Minibinder designs against anthranilate synthase

The target was anthranilate synthase from Methanomethylophilus alvi, possibly a single domain of it.

Target sequence: MFLVVDCRDSFVYNLVACLESAGADVTVVKEADGVPSRRDVEALVLSPGPGRPSPDRGSWKTFERFRGEVPVLGVCLGHQTICASYGASVVRRGGPRHGKVTDIRHDGKGILEGVPDPFHAVRYNSLCADPDTLEHPLEVDAVDGYGDIMAVSDREISVYGLQFHPESFLTEHGQDIVGNFVREVERWNV

Starting binder: GEENLSPEDRILKQELRPIILSYFDFYKNDVEAVKAHIEENIHEELFPEMVAEVIRKKKEAAQ

Folding the sequences together gives this model.
């Protein structure tokens, strides 16, 4: 089953709907309930939410518990948690970046395979991973027109992060991107 | 008014409203903490009237 950690996200059930439409069996747990001790986890999903990534948050601790054991998808805050856990700084980027639809540029790597370049996506958070602090094995899979990191991956262990919201009505191809993650989980379990 | 918003801006406003409401749950209805978080994460106040309305309604619901 796909374990979704809800970080107080208003969109969590839209993200769940995208996952279920792609064929995922989803269980939602609250970040505040701590690290789950479940044994039937096939994939971990870290939802959007308020605040900053921090090692003290349940989503971060849950990521550390499951990374390398199952595929992971982090969205917005969850993406930032992944980046920060790999040692990147999450910083406020200047200019009018949040609450806007922007062009995402990519080379079809990771869960962006088969997705048109460019595509429109929505970003609701001004925070972004500082590209000068991003280190291997985490790689940049997409950027926006400002050069802000919009997607990352550690493809060796199937960890994927998206700064934009694939579950938003304003994000093109969001269902295809989530579908690519579900298919990655299927390949992982074979 | 909302009738003057582009279709894209209408959807942005509709999606942003529940996000802002979630800040009140996260910060336990601390209005000043919510305002600070909005300022940190929303560089431009795209919908300042909507933000003010949400804050007002949240204060009224707490009475």
């Amino acid at each position: 089953m796909f374990l979704v950690v809800d970080c107080r996200d208003s969109f969590v059930y839209n993200l769940v709907a995208c996952l279920e439409s792609a064929g995922a069996d989803v269980t939602v747990v609250k970040e505040a309930d701590g690290v789950p001790s479940r044994r039937d986890v096939e994939a971990l999903v870290l939802s959007p939410g308020p605040g900053r990534p921090s090692p003290d948050r349940g989503s971060w601790k849950t990521f550390e518990r499951f990374r390398g054991e199952v595929p992971v998808l982090g969205v917005c805050l969850g993406h930032q948690t992944i980046c920060a856990s790999y040692g990147a700084s999450v910083v406020r980027r200047g200019g009018p970046r949040h609450g806007k639809v922007t062009d995402i540029r990519h080379d079809g790597k990771g869960i962006l395979e088969g997705v048109p370049d460019p595509f429109h996506a929505v970003r609701y958070n001004s925070l972004c991973a500082d590209p000068d602090t991003l280190e291997h094995p985490l790689e940049v899979d997409a950027v926006d027109g400002y050069g802000d990191i919009m997607a990352v991956s550690d493809r060796e262990i199937s960890v994927y992060g998206l700064q934009f919201h694939p579950e938003s009505f304003l994000t093109e191809h969001g269902q295809d991107i989530v579908g690519n993650f579900v298919r990655e989980v299927e390949r992982w379990n074979v | 008014g909302e009738e003057n918003l582009s279709p894209e801006d209408r959807i942005l406003k509709q999606e942003l409203r529940p996000i802002i409401l979630s800040y009140f749950d996260f910060y336990k209805n601390d209005v000043e903490a919510v305002k600070a978080h909005i300022e940190e994460n929303i560089h431009e106040e795209l919908f300042p009237e909507m933000v003010a309305e949400v804050i007002r309604k949240k204060k009224e619901a707490a009475q």

Every structure and binding outcome here was computed from a model of the interface, and none was measured.

The first design carried N41M, in the binder's second helix. Asn41 lay against the target's Asn125 and shared a backbone hydrogen bond with Ser126. Predicted affinity was far lower than for the incumbent, the best design so far, which at this point was the starting binder. The variant could not be placed reliably on the target. Methionine has the same backbone groups, so the trouble probably lay in fitting a longer, nonpolar side chain against a polar loop.

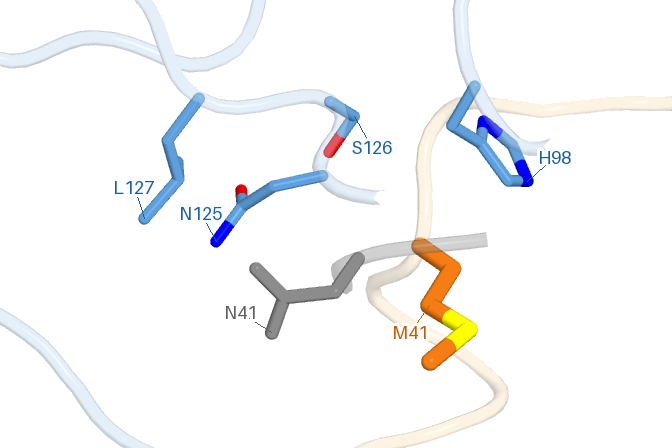
N41M laid onto the earlier design's pose near target Asn125 and Ser126, with the old side chain gray, the new one orange and target residues blue. Dashes in these pictures mark polar contacts in a single prediction; the discussion ignores those that don't recur across predictions.

D25N changed an aspartate in the first helix that formed a salt bridge with the target's Arg8. Taken alone, it was predicted to bind about as tightly as the incumbent, which stayed. Asn25 had no lasting contact with the target, while binder Leu12 picked up one with Lys100. The salt bridge apparently contributed little, as is common for ion pairs exposed to water.

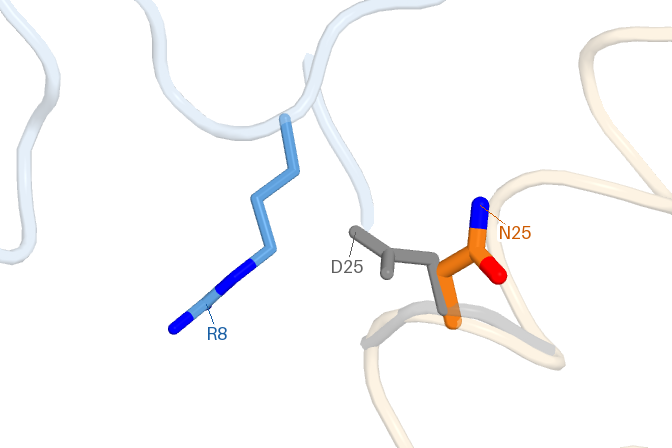
D25N beside target Arg8.

H43D fell in the loop after the second helix, where binder His43 rested against the target's His98. The design was expected to track the incumbent closely and was not kept. Asp43 still touched His98, and binder Glu40 gained a backbone hydrogen bond to Arg92. The contact with His98 did not seem to require a ring.

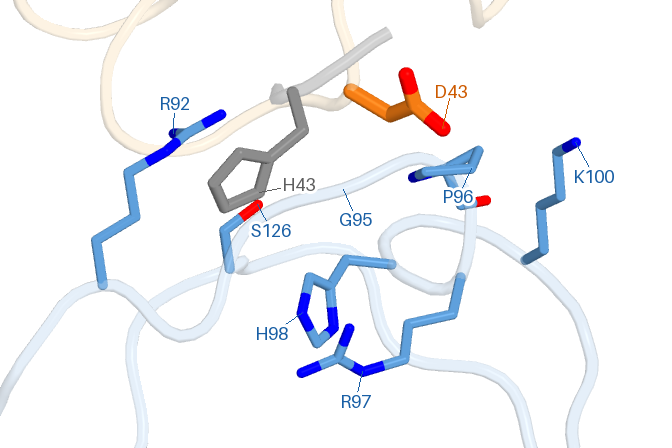
H43D with target Arg92, His98 and Lys100.

H37Y replaced a second-helix histidine that sat against the target's Pro50 and Gly51 and hydrogen-bonded to the Gly51 backbone. The modelled binding was neither stronger nor weaker, so the incumbent stood. Tyr37 kept the Gly51 interactions and added a hydrogen bond to Asn125, but it left Pro50, and binder Leu46 lost touch with Gly99. These gains and losses may have cancelled.

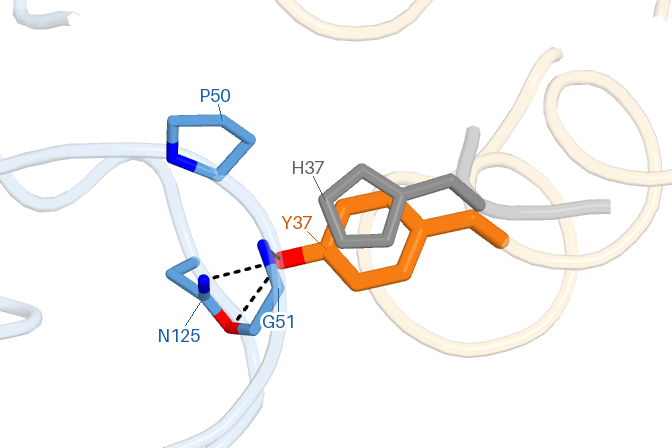
H37Y with target Pro50, Gly51 and Asn125.

I19L altered a first-helix residue nestled against the target's Phe11 and Tyr124. The variant's predicted affinity was lower than the incumbent's, and its position on the target was uncertain. Leucine matches isoleucine in size but branches farther from the backbone, which suggests that this aromatic patch was sensitive to shape as well as hydrophobicity.

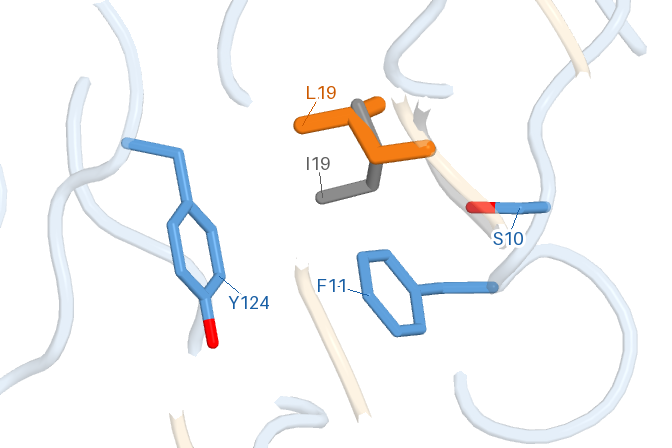
I19L with target Ser10, Phe11 and Tyr124.

E44T changed a binder loop residue that only grazed the target's Pro96. By itself, the swap left predicted binding about as tight as the incumbent's, and it was not carried forward. Thr44 held no persistent contact. Nearby, binder Glu40 gained a backbone hydrogen bond to Arg92 and His43 reached Lys100, while Leu46 left Gly99. Position 44 appeared to be peripheral.

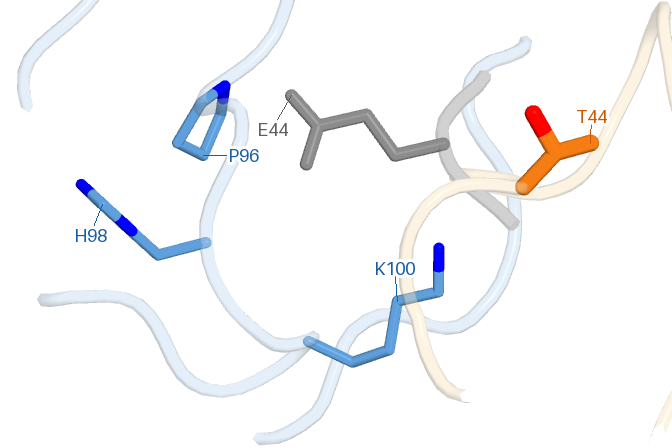
E44T with target Pro96, His98 and Lys100.

F26N took an aromatic ring out of the first helix, where it had rested against the target's Arg8, Pro50 and Arg57. With this swap, the binder was predicted to underperform the incumbent by a wide margin. No dependable binding geometry emerged. A phenyl ring can stack against proline and the flat ends of arginines, and a short, polar asparagine probably could not cover that surface.

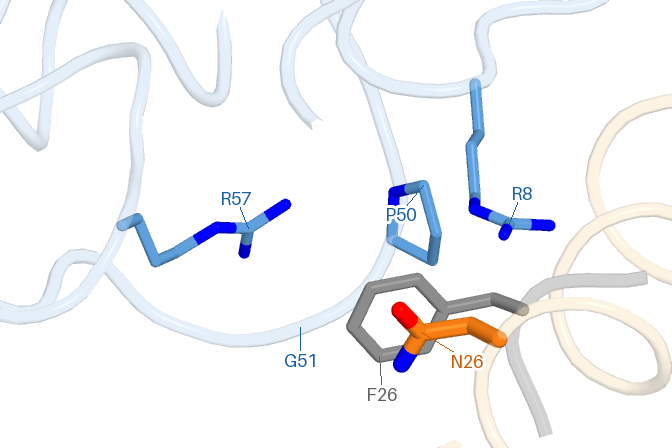
F26N with target Arg8, Pro50, Gly51 and Arg57.

P18Y replaced a proline within the first helix that brushed the target's Ser10. Its predicted effect was weaker binding, and the model did not settle on a placement. So light a contact did not explain the loss. Tyrosine may have been too bulky here, or the proline may have given the helix a bend that suited the target.

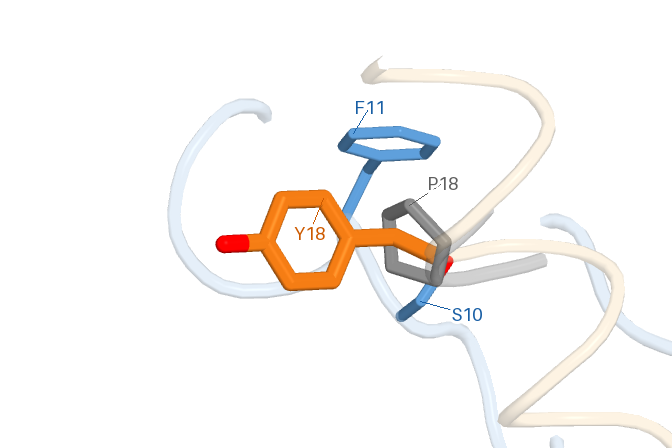
P18Y with target Ser10 and Phe11.

E15F changed a well-connected residue of the first helix. Glu15 touched the target's Phe11 and hydrogen-bonded to Tyr124, Ser168 and the backbone of Phe169. Computed affinity was similar to that of the incumbent, which was retained. Phe15 gave up those hydrogen bonds and lay among Phe11, Tyr124 and Phe169. Binder Pro18 gained a backbone hydrogen bond to Ser10 and contact with Phe11, and Ile42 reached Pro96. Aromatic packing seemed to make up for the lost polar network.

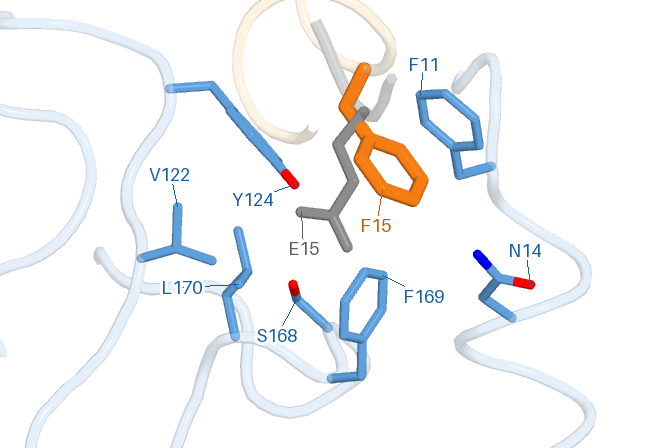
E15F with target Phe11, Tyr124, Ser168 and Phe169.

I19V shortened the binder isoleucine that contacted the target's Phe11 and Tyr124. On its own, this variant was expected to bind less tightly than the incumbent, and it could not be positioned with confidence. Valine keeps isoleucine's branching but lacks one carbon. Together with the leucine result, this suggested that the site needed both the reach and the shape of isoleucine.

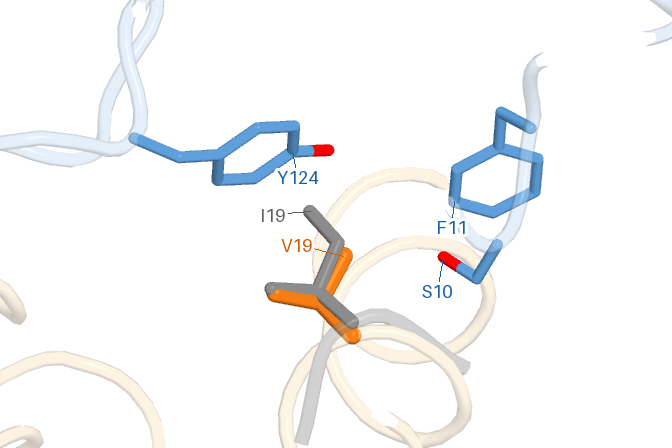
I19V with target Ser10, Phe11 and Tyr124.

I42D put a negative charge in the binder's loop, where Ile42 had made only glancing contact with the target's Ser126. The design was predicted to outbind the incumbent by a wide margin and took its place, so later designs all carried Asp42. The aspartate formed a salt bridge with Arg92 and a hydrogen bond with Ser126. Binder Pro18 also gained a backbone hydrogen bond to Ser10 and contact with Phe11. The likely reason was that a short carboxylate could engage polar groups to which isoleucine had offered nothing.

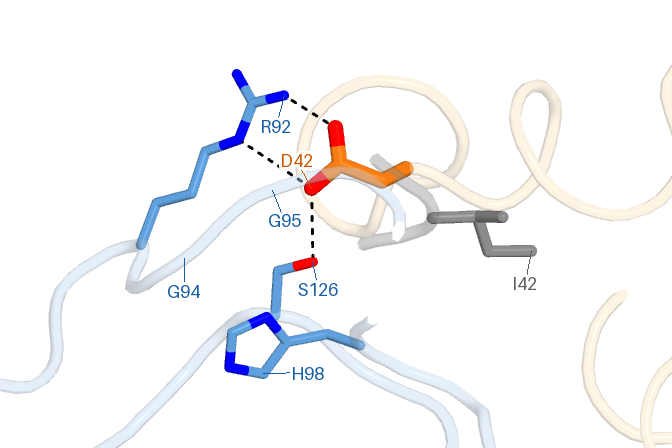
I42D with target Arg92, His98 and Ser126.

I11S came early in the first helix, where Ile11 lay against the target's Phe169 and Leu170 in the new incumbent. The modelled effect was much weaker binding. Ser11 touched only Leu170, and farther along the helix Phe26 lost contact with Gly51. Serine was probably too small and polar to cover this hydrophobic patch, and it is also a poorer helix former.

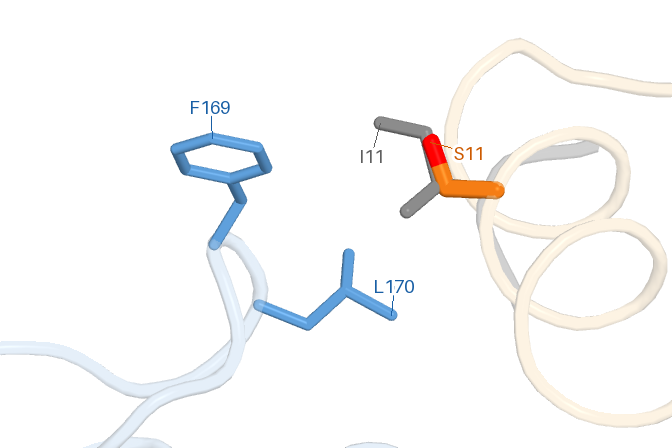
I11S with target Phe169 and Leu170.

F26E returned to the binder phenylalanine, which in the incumbent touched the target's Arg8, Pro50, Gly51 and Arg57. Predicted affinity came out lower. Glu26 formed salt bridges with both arginines and still touched Pro50, but binder Asp25 lost its own bridge to Arg8. The neighboring acids may have competed for that arginine, and charge pairing apparently did not repay the loss of the ring.

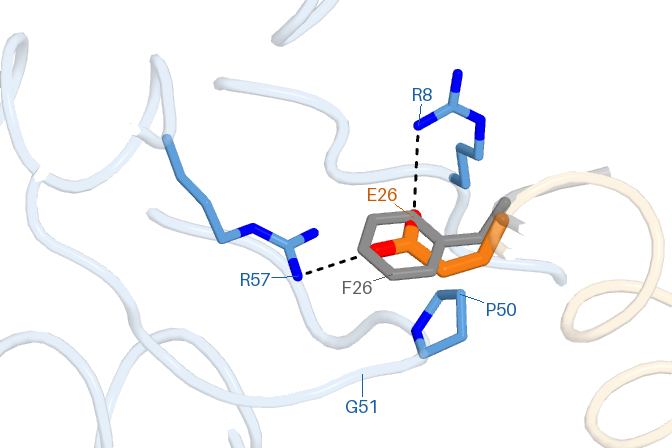
F26E with target Arg8, Pro50, Gly51 and Arg57.

F26M put a flexible, nonpolar side chain in place of the same ring. This swap by itself was predicted to leave the binder less tightly bound than the incumbent. Met26 kept contact with the target's Arg8 and Pro50 but not with Gly51 or Arg57. Hydrophobicity alone seemed insufficient, presumably because methionine lacks a broad, flat face.

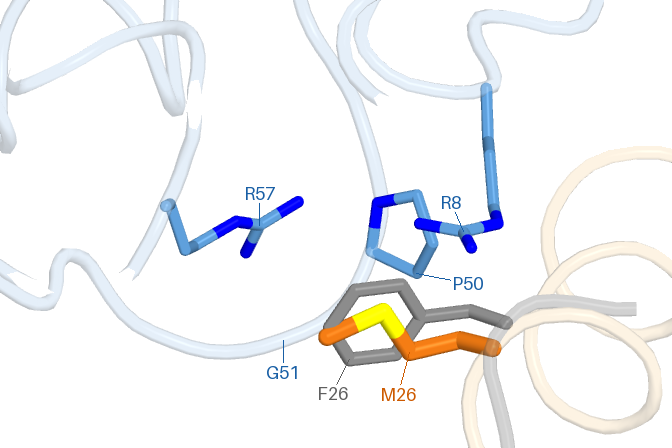
F26M with target Arg8, Pro50, Gly51 and Arg57.

L16Q changed a first-helix leucine that leaned on the target's Tyr124. The resulting binder was expected to fall far short of the incumbent, and the model gave no trustworthy arrangement of the complex. Leu16 belonged to a hydrophobic stripe with binder Leu12 and Ile19, which also touched Tyr124. A polar amide in its middle probably disrupted that surface, and may have disturbed the binder's own packing.

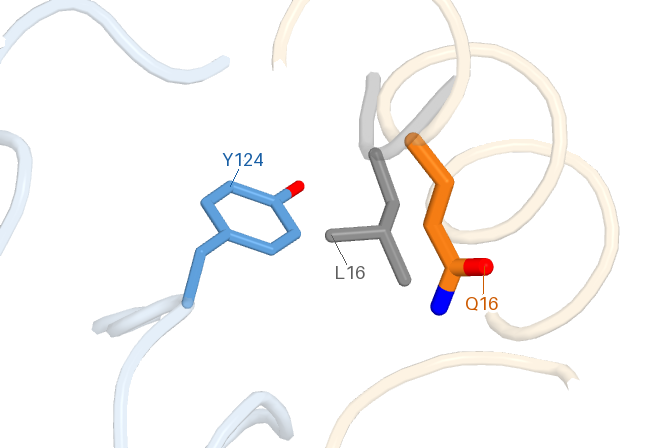
L16Q laid onto the earlier design's pose beside target Tyr124.

F26D placed a short acid where the binder's ring had met the target's Arg8, Pro50, Gly51 and Arg57. In the prediction, binding became much weaker, with no reliable placement. At this position the short aspartate and asparagine had each cost more than the longer glutamate and methionine. Reach therefore seemed to matter more than charge, with the aromatic ring suiting the site best.

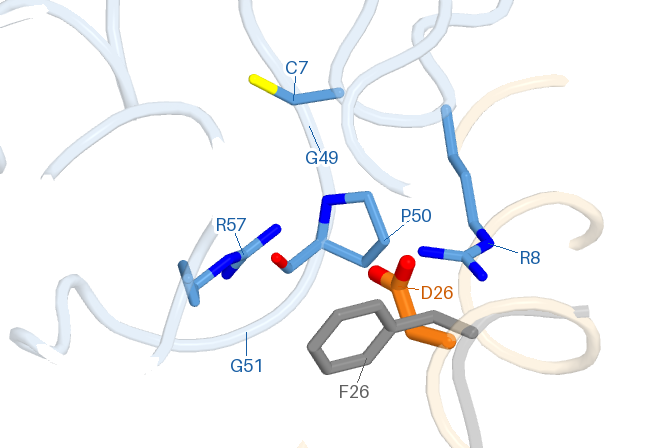
F26D laid onto the earlier design's pose with target Arg8, Pro50, Gly51 and Arg57.

H37E changed the second-helix histidine, which in the incumbent touched the target's Gly51 and hydrogen-bonded to its backbone. Predicted affinity was far higher, and this design became the incumbent, carrying both Glu37 and Asp42. Glu37 also hydrogen-bonded to the Gly51 backbone and lay against Pro50. In the binder's loop, His43 gained a hydrogen bond to Lys100 and Glu45 one to His98, while Pro18 in the first helix lost its bond to Ser10. Histidine and tyrosine had both bonded to Gly51 too, so that bond's presence did not explain the gain. A carboxylate may have been a better partner for the backbone, or may have let the loop sit closer.

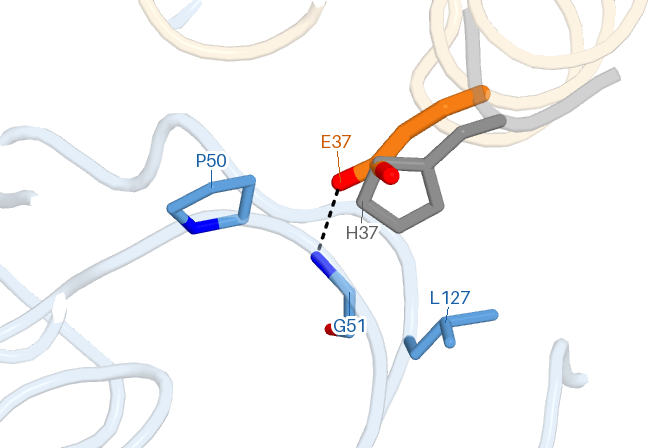
H37E with target Pro50, Gly51 and Leu127.

L12Y enlarged a first-helix residue that sat against the target's Lys100, Tyr124 and Leu170. The likely effect, according to the model, was weaker binding, so the incumbent stayed. Tyr12 kept those contacts and added Val122. However, binder Asn41 and His43 lost their hydrogen bonds to Lys100, and Glu45 lost its bond to His98. The larger ring may have crowded the area around Lys100 and displaced the binder's loop.

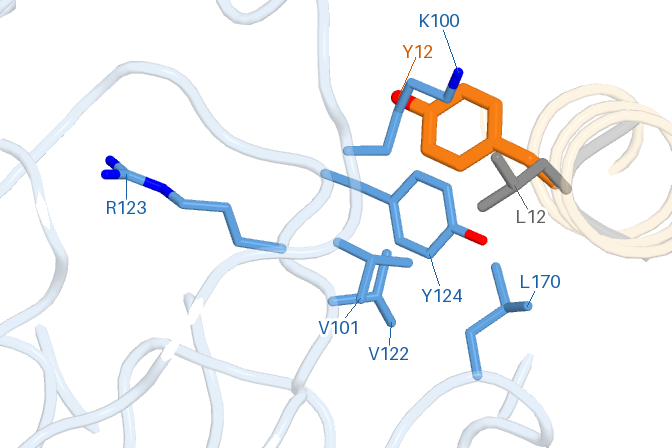
L12Y with target Lys100, Val122, Tyr124 and Leu170.

The best design overall was the starting binder with I42D and H37E. It was predicted to bind far better than the start, and its interface was modelled with confidence.

Final binder: GEENLSPEDRILKQELRPIILSYFDFYKNDVEAVKAEIEENDHEELFPEMVAEVIRKKKEAAQ

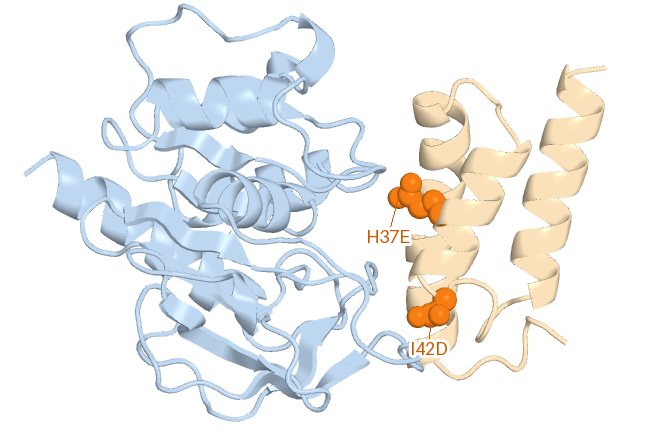
The whole final complex, with the target pale blue, the binder pale orange and the side chains that differ from the start as orange spheres.

The predictions favored a binder whose first helix presented closely fitted nonpolar side chains: Ile11 at the target's Leu170, Leu12, Leu16 and Ile19 around Tyr124 and Phe11, and Phe26 across Arg8, Pro50, Gly51 and Arg57. Within that stretch, position 15 accepted either a hydrogen-bonding glutamate or a phenylalanine. The second helix and following loop did best with polar residues: Glu37 at the Gly51 backbone, Asn41 beside Asn125 and Ser126, and Asp42 pairing with Arg92 and Ser126. The swaps tried at binder positions 25, 43 and 44 made little difference.

The predictions argued against polar residues at binder positions 11 and 16, tyrosine at 12 or 18, methionine at 41, even conservative changes at 19, and losing the ring at 26. Acids were favored at 37 and 42, where they reached polar partners without giving up much packing, but not as a substitute for a well-seated aromatic side chain.